# Nanobody mutations at a helical face of NifW

A tryptophan near the start of the chain is the most distinctive residue of this site on NifW, the nitrogenase-stabilizing/protective protein of Synechococcus sp. The rest of the site is mostly helical and mixes hydrophobic and charged side chains. All structures and effects described here were computed by predicting and scoring the complex, and none was measured.

Target sequence: MSWNHNRRWKDFQALVNAEDYFAFFELPYDPRVVNVNRLHILRKFAQYLAPLEHFQGSEEEWLEQARQALEKAYQTFLTSTPQQEKLFRVFQDYGCPDPVGGCAGCSSSGERGECSPGIPA

Starting nanobody: QGQLVESGGGLVQPGGSLRLSCADAGSYIGLLVNAWYRQAPGKERELVARIMFENEINYADFVKGRFTISRDNAKSTLYLQMNSLKPEDTAMYYCARGPGDEDGDFDYWGQGTRVTVSA

Here is the predicted structure of the unmutated complex.
């Protein structure tokens, strides 16, 4: 436990962006993975946090569980993406101008869901 | 057990403003999706605004820039600033909170606050 738990609880409540959570917990991450998968990572993170709603421990203990939940959520997307395909990510940035449903035709390897190959071309 | 309590409704003239608040007594910081819904008499409940992960926001088409949703996670409070109110905005307004479901299936709902806009 290397962090000030009193300050950290209030700081945690103010976090917004995916990267802010990783910085808060001092979790290393690949920025390309987070940039492509940010909403999916945050949704998975929220799913892992849900069981902690009735958590009986201290705020410090809760935050340690939350840190592990974020790491677990992030790891879900690493197994699908030793992703060094710059061209693919460029196409996702240009080829996914529609904000609804994330990116059409994005890689569905790793089963991260919302980028379904079922989108009509 | 979360409990959502709305406040700030009332009677206003067309063109007026109100600020709705929704206090979340359950304080679950992992819940990143909050919404305002409204229901006029004899009509179905409809989405007004939704704030999601990373403060991404959706507004119903009828809002047309007149309303602004926001939240203060440290205070566990959701807000709806309503400007340029019209008689058709008359409804019971509800806040909702859920686990990030995109389909609008929320787990917790408030009891509602009444907004009346009349000439």
């Amino acid at each position: 436990m290397s962090w000030n738990h009193n300050r950290r609880w209030k700081d945690f409540q103010a976090l917004v962006n995916a990267e802010d959570y990783f910085a808060f917990f001092e979790l290393p991450y690949d920025p390309r993975v987070v940039n492509v998968n940010r909403l999916h990572i945050l949704r998975k993170f929220a799913q892992y946090l849900a069981p902690l709603e009735h958590f009986q421990g201290s705020e410090e203990e809760w935050l340690e569980q939350a840190r592990q939940a974020l790491e677990k959520a992030y790891q879900t997307f690493l197994t699908s993406t030793p992703q060094q395909e710059k061209l693919f990510r460029v196409f996702q940035d240009y080829g996914c101008p529609d904000p609804v449903g994330g990116c059409a035709g994005c890689s569905s390897s790793g089963e991260r869901g919302e980028c379904s190959p079922g989108i009509p071309a | 057990q979360g409990q959502l309590v709305e406040s700030g409704g009332g009677l206003v003239q067309p063109g007026g403003s109100l600020r709705l608040s929704c206090a979340d007594a359950g304080s679950y910081i992992g819940l990143l999706v909050n919404a305002w819904y409204r229901q006029a008499p004899g009509k179905e409940r409809e989405l007004v605004a939704r704030i999601m992960f990373e403060n991404e926001i959706n507004y119903a088409d009828f809002v047309k820039g007149r309303f602004t949703i926001s939240r203060d996670n440290a205070k566990s409070t959701l807000y709806l600033q309503m400007n340029s109110l019209k008689p058709e905005d008359t409804a019971m307004y509800y806040c909702a909170r859920g686990p990030g479901d995109e389909d609008g299936d929320f787990d917790y709902w408030g009891q509602g606050t009444r907004v009346t806009v009349s000439a």

Numbering runs sequentially along each chain, without an antibody scheme. Each variant was made from the parent sequence, meaning the best design up to that point.

At the start, binder F53 lay against target L42 and R43, and binder N55 against target V16. Binder E54 formed a salt bridge with target R38, hydrogen-bonded to the A18 backbone and touched N17 and L42, close to the like-charged E19. Beyond these CDR2 residues, the backbone of G100 in CDR3 hydrogen-bonded to target R43.

## The edges of the three loops

G30F+N55V ranked worse than the starting sequence. Binder G30 in CDR1 had lacked a steady contact, while N55 had rested on target V16. The variant could not be placed confidently, so its contacts offered no explanation.

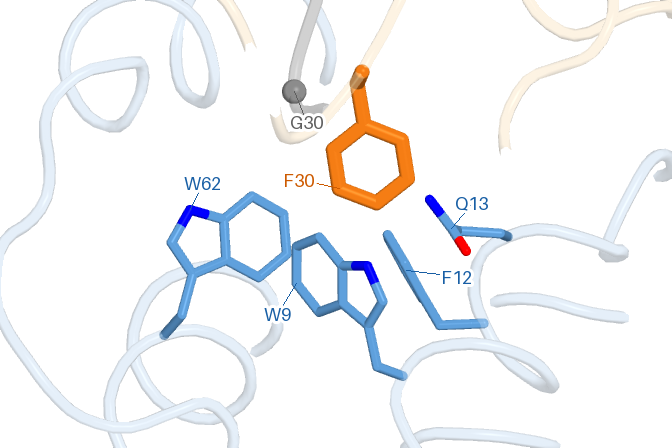
G30F near target W9, F12, Q13 and W62, with the old binder laid onto the new pose, the old side chain gray, the new one orange and target residues blue. Throughout, dashed lines are the polar contacts of just the one model drawn; the discussion ignores those that don't recur across predictions.

I29V+E56H+E102K improved the modelled interface and became the parent sequence. In CDR1, V29 packed against target W9 and W62, where isoleucine had made no steady contact. Binder position 56 grazed target L39 both before and after, and K102 gave up the glutamate's faint contact with target R43. Covering the tryptophans may have helped, but the three mutations were not separated.

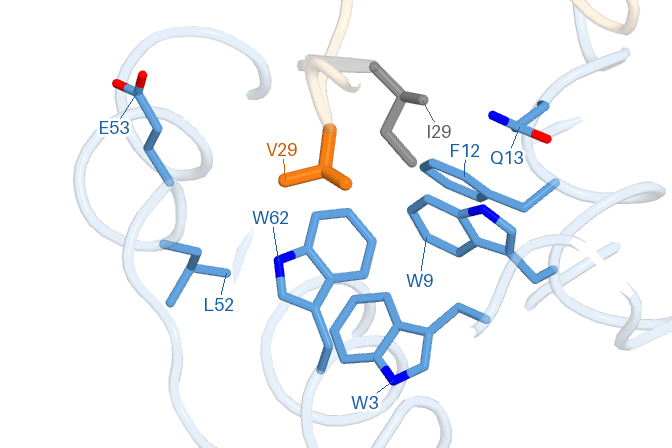
I29V with nearby target residues, including W9, F12 and W62.

F53Y+K102Y left the ranking about level, and the parent sequence stayed. Binder Y53 touched target L42, R43 and A46 just as phenylalanine had, and Y102 gained packing against R43. Binder Q1 and S27 also found partners, while G100 lost its hydrogen bond. The added contacts brought no net benefit.

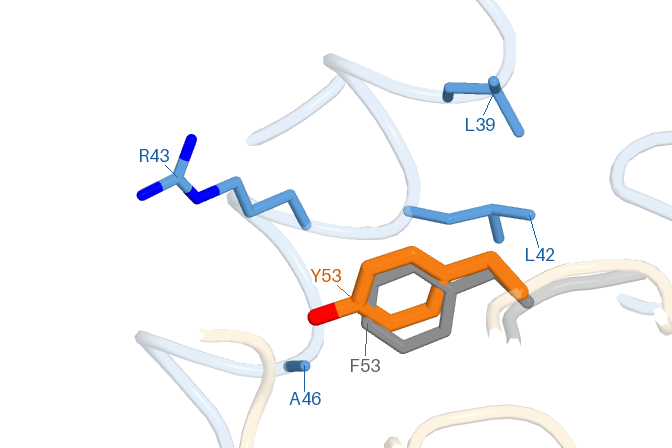
F53Y beside target L39, L42, R43 and A46.

## CDR1 and CDR2, from the tryptophans to target R38

L31V+E54V+D103Y gave a large predicted loss. In the parent sequence, L31 of CDR1 sat among target Y21, L42 and F45, E54 paired with target R38, and D103 had no steady partner. No reliable pose emerged for the variant. Valine is shorter than leucine and cannot form a salt bridge, so either of the first two mutations could have been costly.

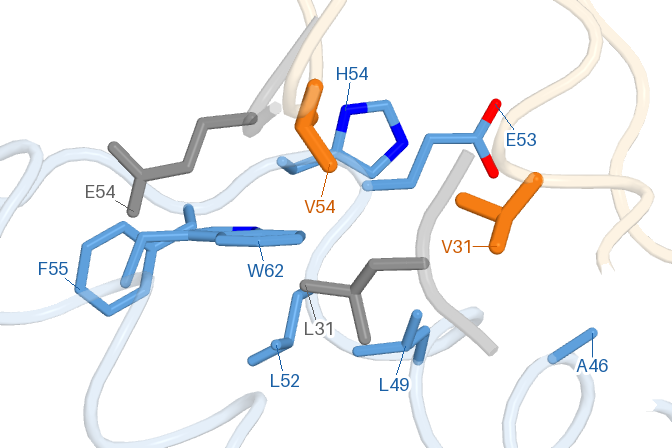
E54V and L31V, with the old binder laid onto the new pose and target residues including L49, E53 and W62.

With S27L+L31M+F53I, the modelled interface deteriorated. Binder position 27, previously free, reached target L49, E53 and W62. M31 kept target Y21 and F45 but exchanged L42 for A46 and L49, while I53 exchanged target A46 for L39. The pose shifted and binder G100 lost its hydrogen bond, suggesting that the new contacts came at the expense of the overall fit.

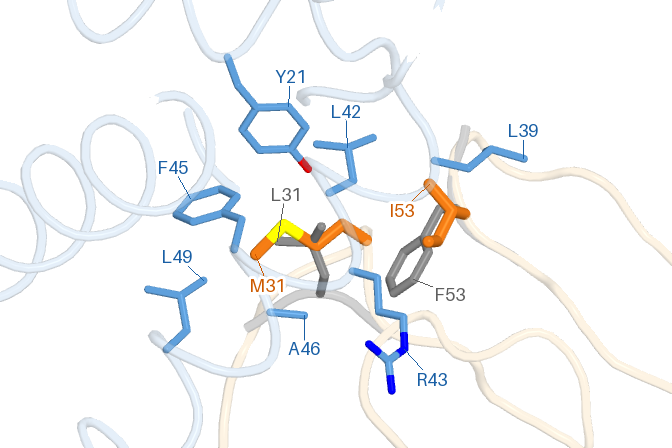
L31M and F53I among target residues including Y21, L42, R43 and F45.

V29F+L31Y+E54W was predicted to weaken binding sharply. Aromatic rings replaced the valine on the target tryptophans, the leucine beside target F45 and the glutamate paired with target R38. Crowding and a missing salt bridge were plausible causes, although the new placement was too uncertain to check.

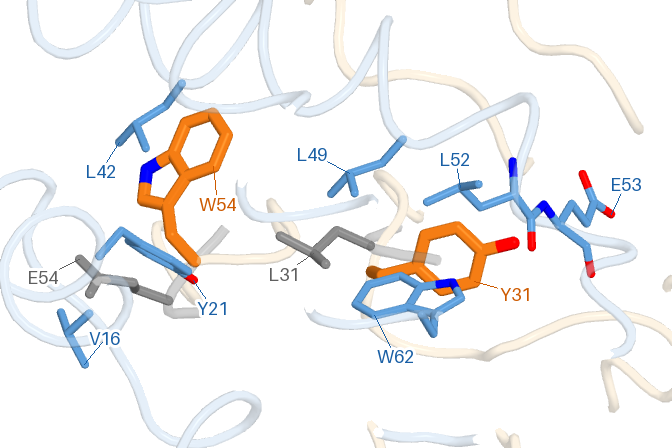
E54W and L31Y, with the old binder superimposed on the new pose and target residues including Y21, L42 and W62.

V29R+H56V+Y108K ranked far worse. Binder H56 and Y108 had only brushed target L39 and E53, respectively, whereas V29 had packed on W9 and W62. A long, charged arginine may have fitted that spot poorly, but there was no dependable pose to support this.

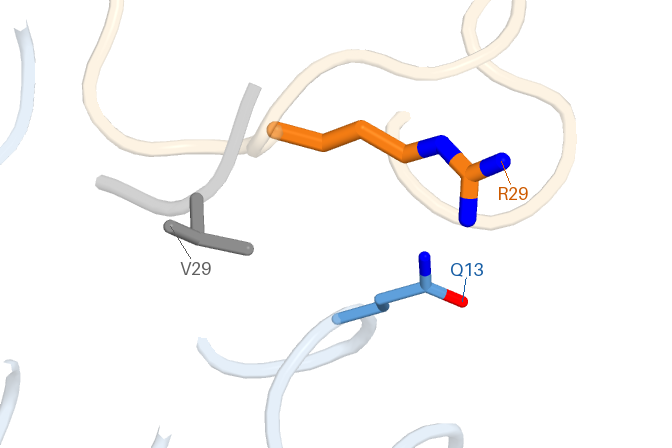
V29R and target Q13, with the old binder laid onto the new pose.

## CDR3 and binder position 28, around target A46 and E53

P99F+G100K brought a slight predicted gain and was carried forward. Binder P99 had scarcely reached target A46, while F99 covered both A46 and A50. K100 lost the glycine's backbone hydrogen bond to target R43 and found no steady partner. Alanines leave room on a helix surface for a larger hydrophobic group, which may have offset that loss.

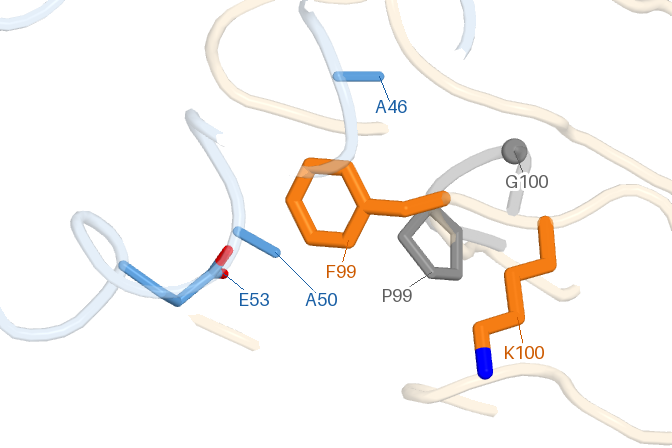
P99F and G100K near target A46, A50 and E53.

Y28F+F99L+K100D made essentially no difference to the ranking and was not kept. Binder Y28 had packed against target W9, F12, L49 and W62 and hydrogen-bonded to E53. F28, lacking the hydroxyl, retained only L49 and W62, and binder R97 and Y108 also lost their polar links to target E53. L99 traded its alanine packing for a backbone hydrogen bond to target R43, with which D100 formed a salt bridge. Gains at R43 may have balanced losses around E53.

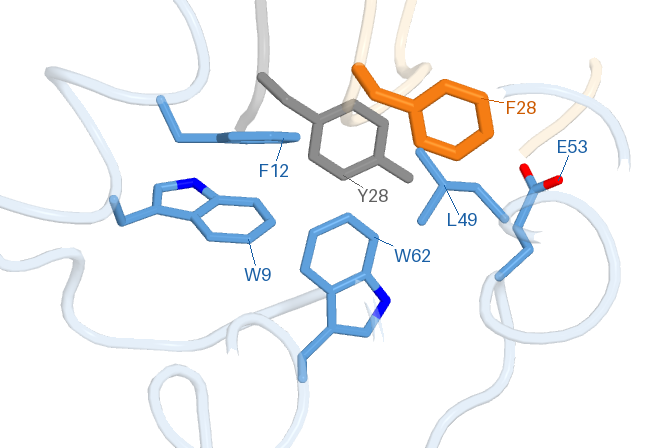
Y28F among target W9, F12, L49, E53 and W62.

Y28F+N55D+F99L was predicted to impair binding severely. Binder F28 touched target M1, L49 and W62, and the same three links to target E53 disappeared. L99 made only glancing contacts. D55 packed on target V16, which asparagine had been grazing. A carboxylate against a hydrophobic side chain, next to the acidic binder E54, may have added to the cost.

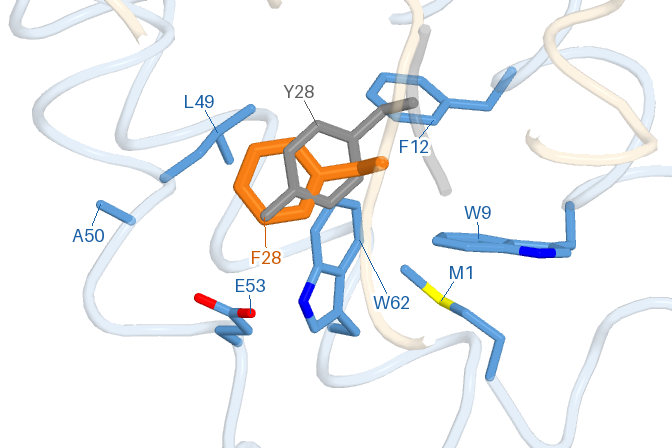
Y28F with target residues including M1, W9, L49 and W62.

For Y28V+N55M, the modelled interface deteriorated greatly. The mutations removed the broadly packed ring and hydrogen bond of binder Y28 and replaced the asparagine near target V16. The tyrosine had more contacts to lose, but an uncertain pose left the cause unresolved.

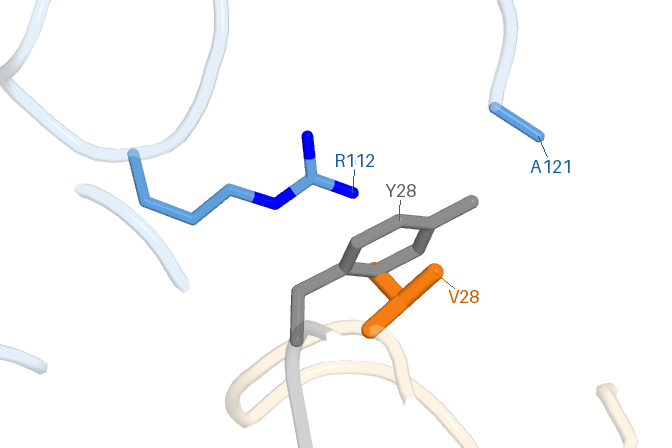
Y28V with target R112 and A121, the old binder overlaid on the new pose.

Y28F+F99L+K102E ranked worse than the parent sequence. Binder F28 made only a backbone hydrogen bond to target Q13 in place of the tyrosine's contacts, and L99 kept only target A50. Binder R97 and Y108 again let go of target E53. Position 102 had no steady contact with either charge, so its contribution was unclear.

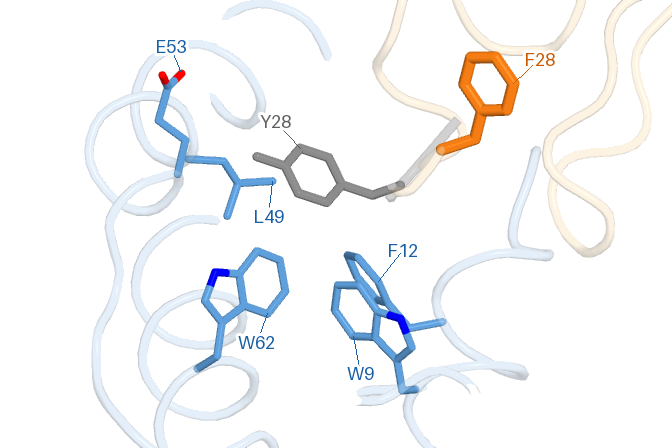
Y28F shown with target W9, F12, L49, E53 and W62.

Y28F+V33S+F99L produced a predicted loss. The pose shifted, putting binder F28 against target W3, W9, E53 and W62, and L99 against target A46 and Q47. The polar links from binder positions 28, 97 and 108 to target E53 were again absent. Neither V33 nor S33 steadily touched the target, so any effect there was probably indirect.

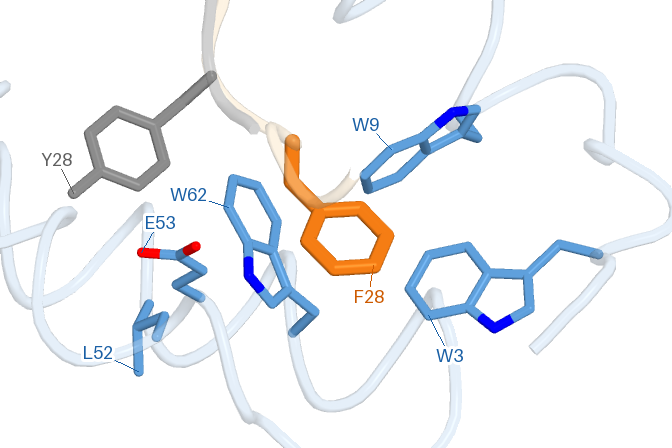
Y28F near target W3, W9, L52, E53 and W62, with the old binder laid onto the new pose.

## The helix surface around target L42

L31Y+E54N+F99V ranked far worse. Binder L31 had been lying against target Y21, F45 and L49, and F99 against the two alanines. Asparagine kept position 54 polar but removed the charge that had paired with target R38. That loss or the bulk of Y31 could have mattered, though the variant had no trustworthy pose.

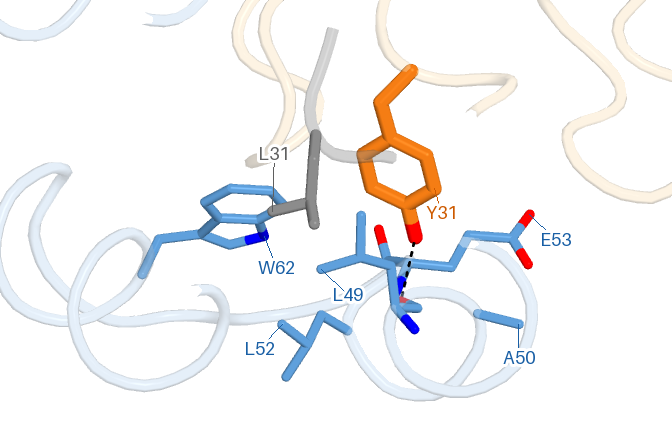
L31Y with target residues including L49, E53 and W62, the old binder superimposed on the new pose.

F53L+H56R+F99L was predicted to strengthen binding and became the parent sequence. Binder L53 kept target L42 and R43 but released A46, while L99 kept A46 and released A50. R56 lay against target L39 as histidine had. Binder N55 settled onto target V16, and Y108 lost its hydrogen bond to target E53. These modest changes did not clearly explain the gain, though the smaller leucines may have eased the fit against the helix.

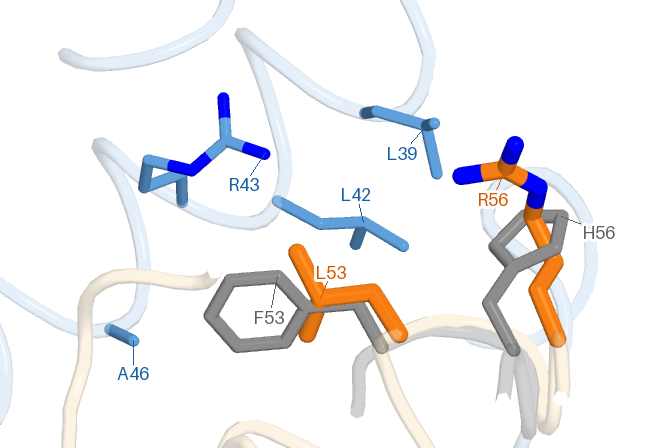
F53L and H56R beside target L39, L42, R43 and A46.

## The whole interface

This last variant was the best overall. It carried I29V+F53L+E56R+P99L+G100K+E102K relative to the start and ranked far better, with moderate confidence in its predicted interface.

Final nanobody: QGQLVESGGGLVQPGGSLRLSCADAGSYVGLLVNAWYRQAPGKERELVARIMLENRINYADFVKGRFTISRDNAKSTLYLQMNSLKPEDTAMYYCARGLKDKDGDFDYWGQGTRVTVSA

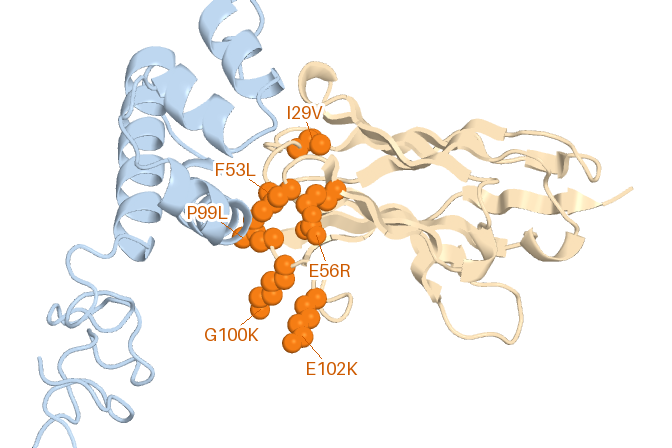
The final complex, with the target pale blue, the binder pale orange and side chains that differ from the start as orange spheres.

In CDR1, the predictions favored tyrosine at 28, which ended up packed on target W9 and W62 and hydrogen-bonded to W62, and leucine at 31 against target Y21 and F45. In CDR2, they favored glutamate at 54 for target R38 and the A18 backbone. Around it sat a hydrophobic L53 on target L42 and R43, a neutral N55 on V16, and the long side chain of R56 on L39. In CDR3, leucine or phenylalanine at 99 covered target A46, and in the final model the acidic D101 formed a salt bridge with target R43.

The predictions argued against replacing binder L31, E54 or N55, since every variant that did so ranked worse, and no replacement of Y28 accompanied a gain. Those mutations always came with others, so the preferences remain inferences. Extra bulk or extra contacts alone were a poor guide. The favored design kept its tyrosine on the tryptophans, leucines along the helix and an acid opposite each of the site's two arginines.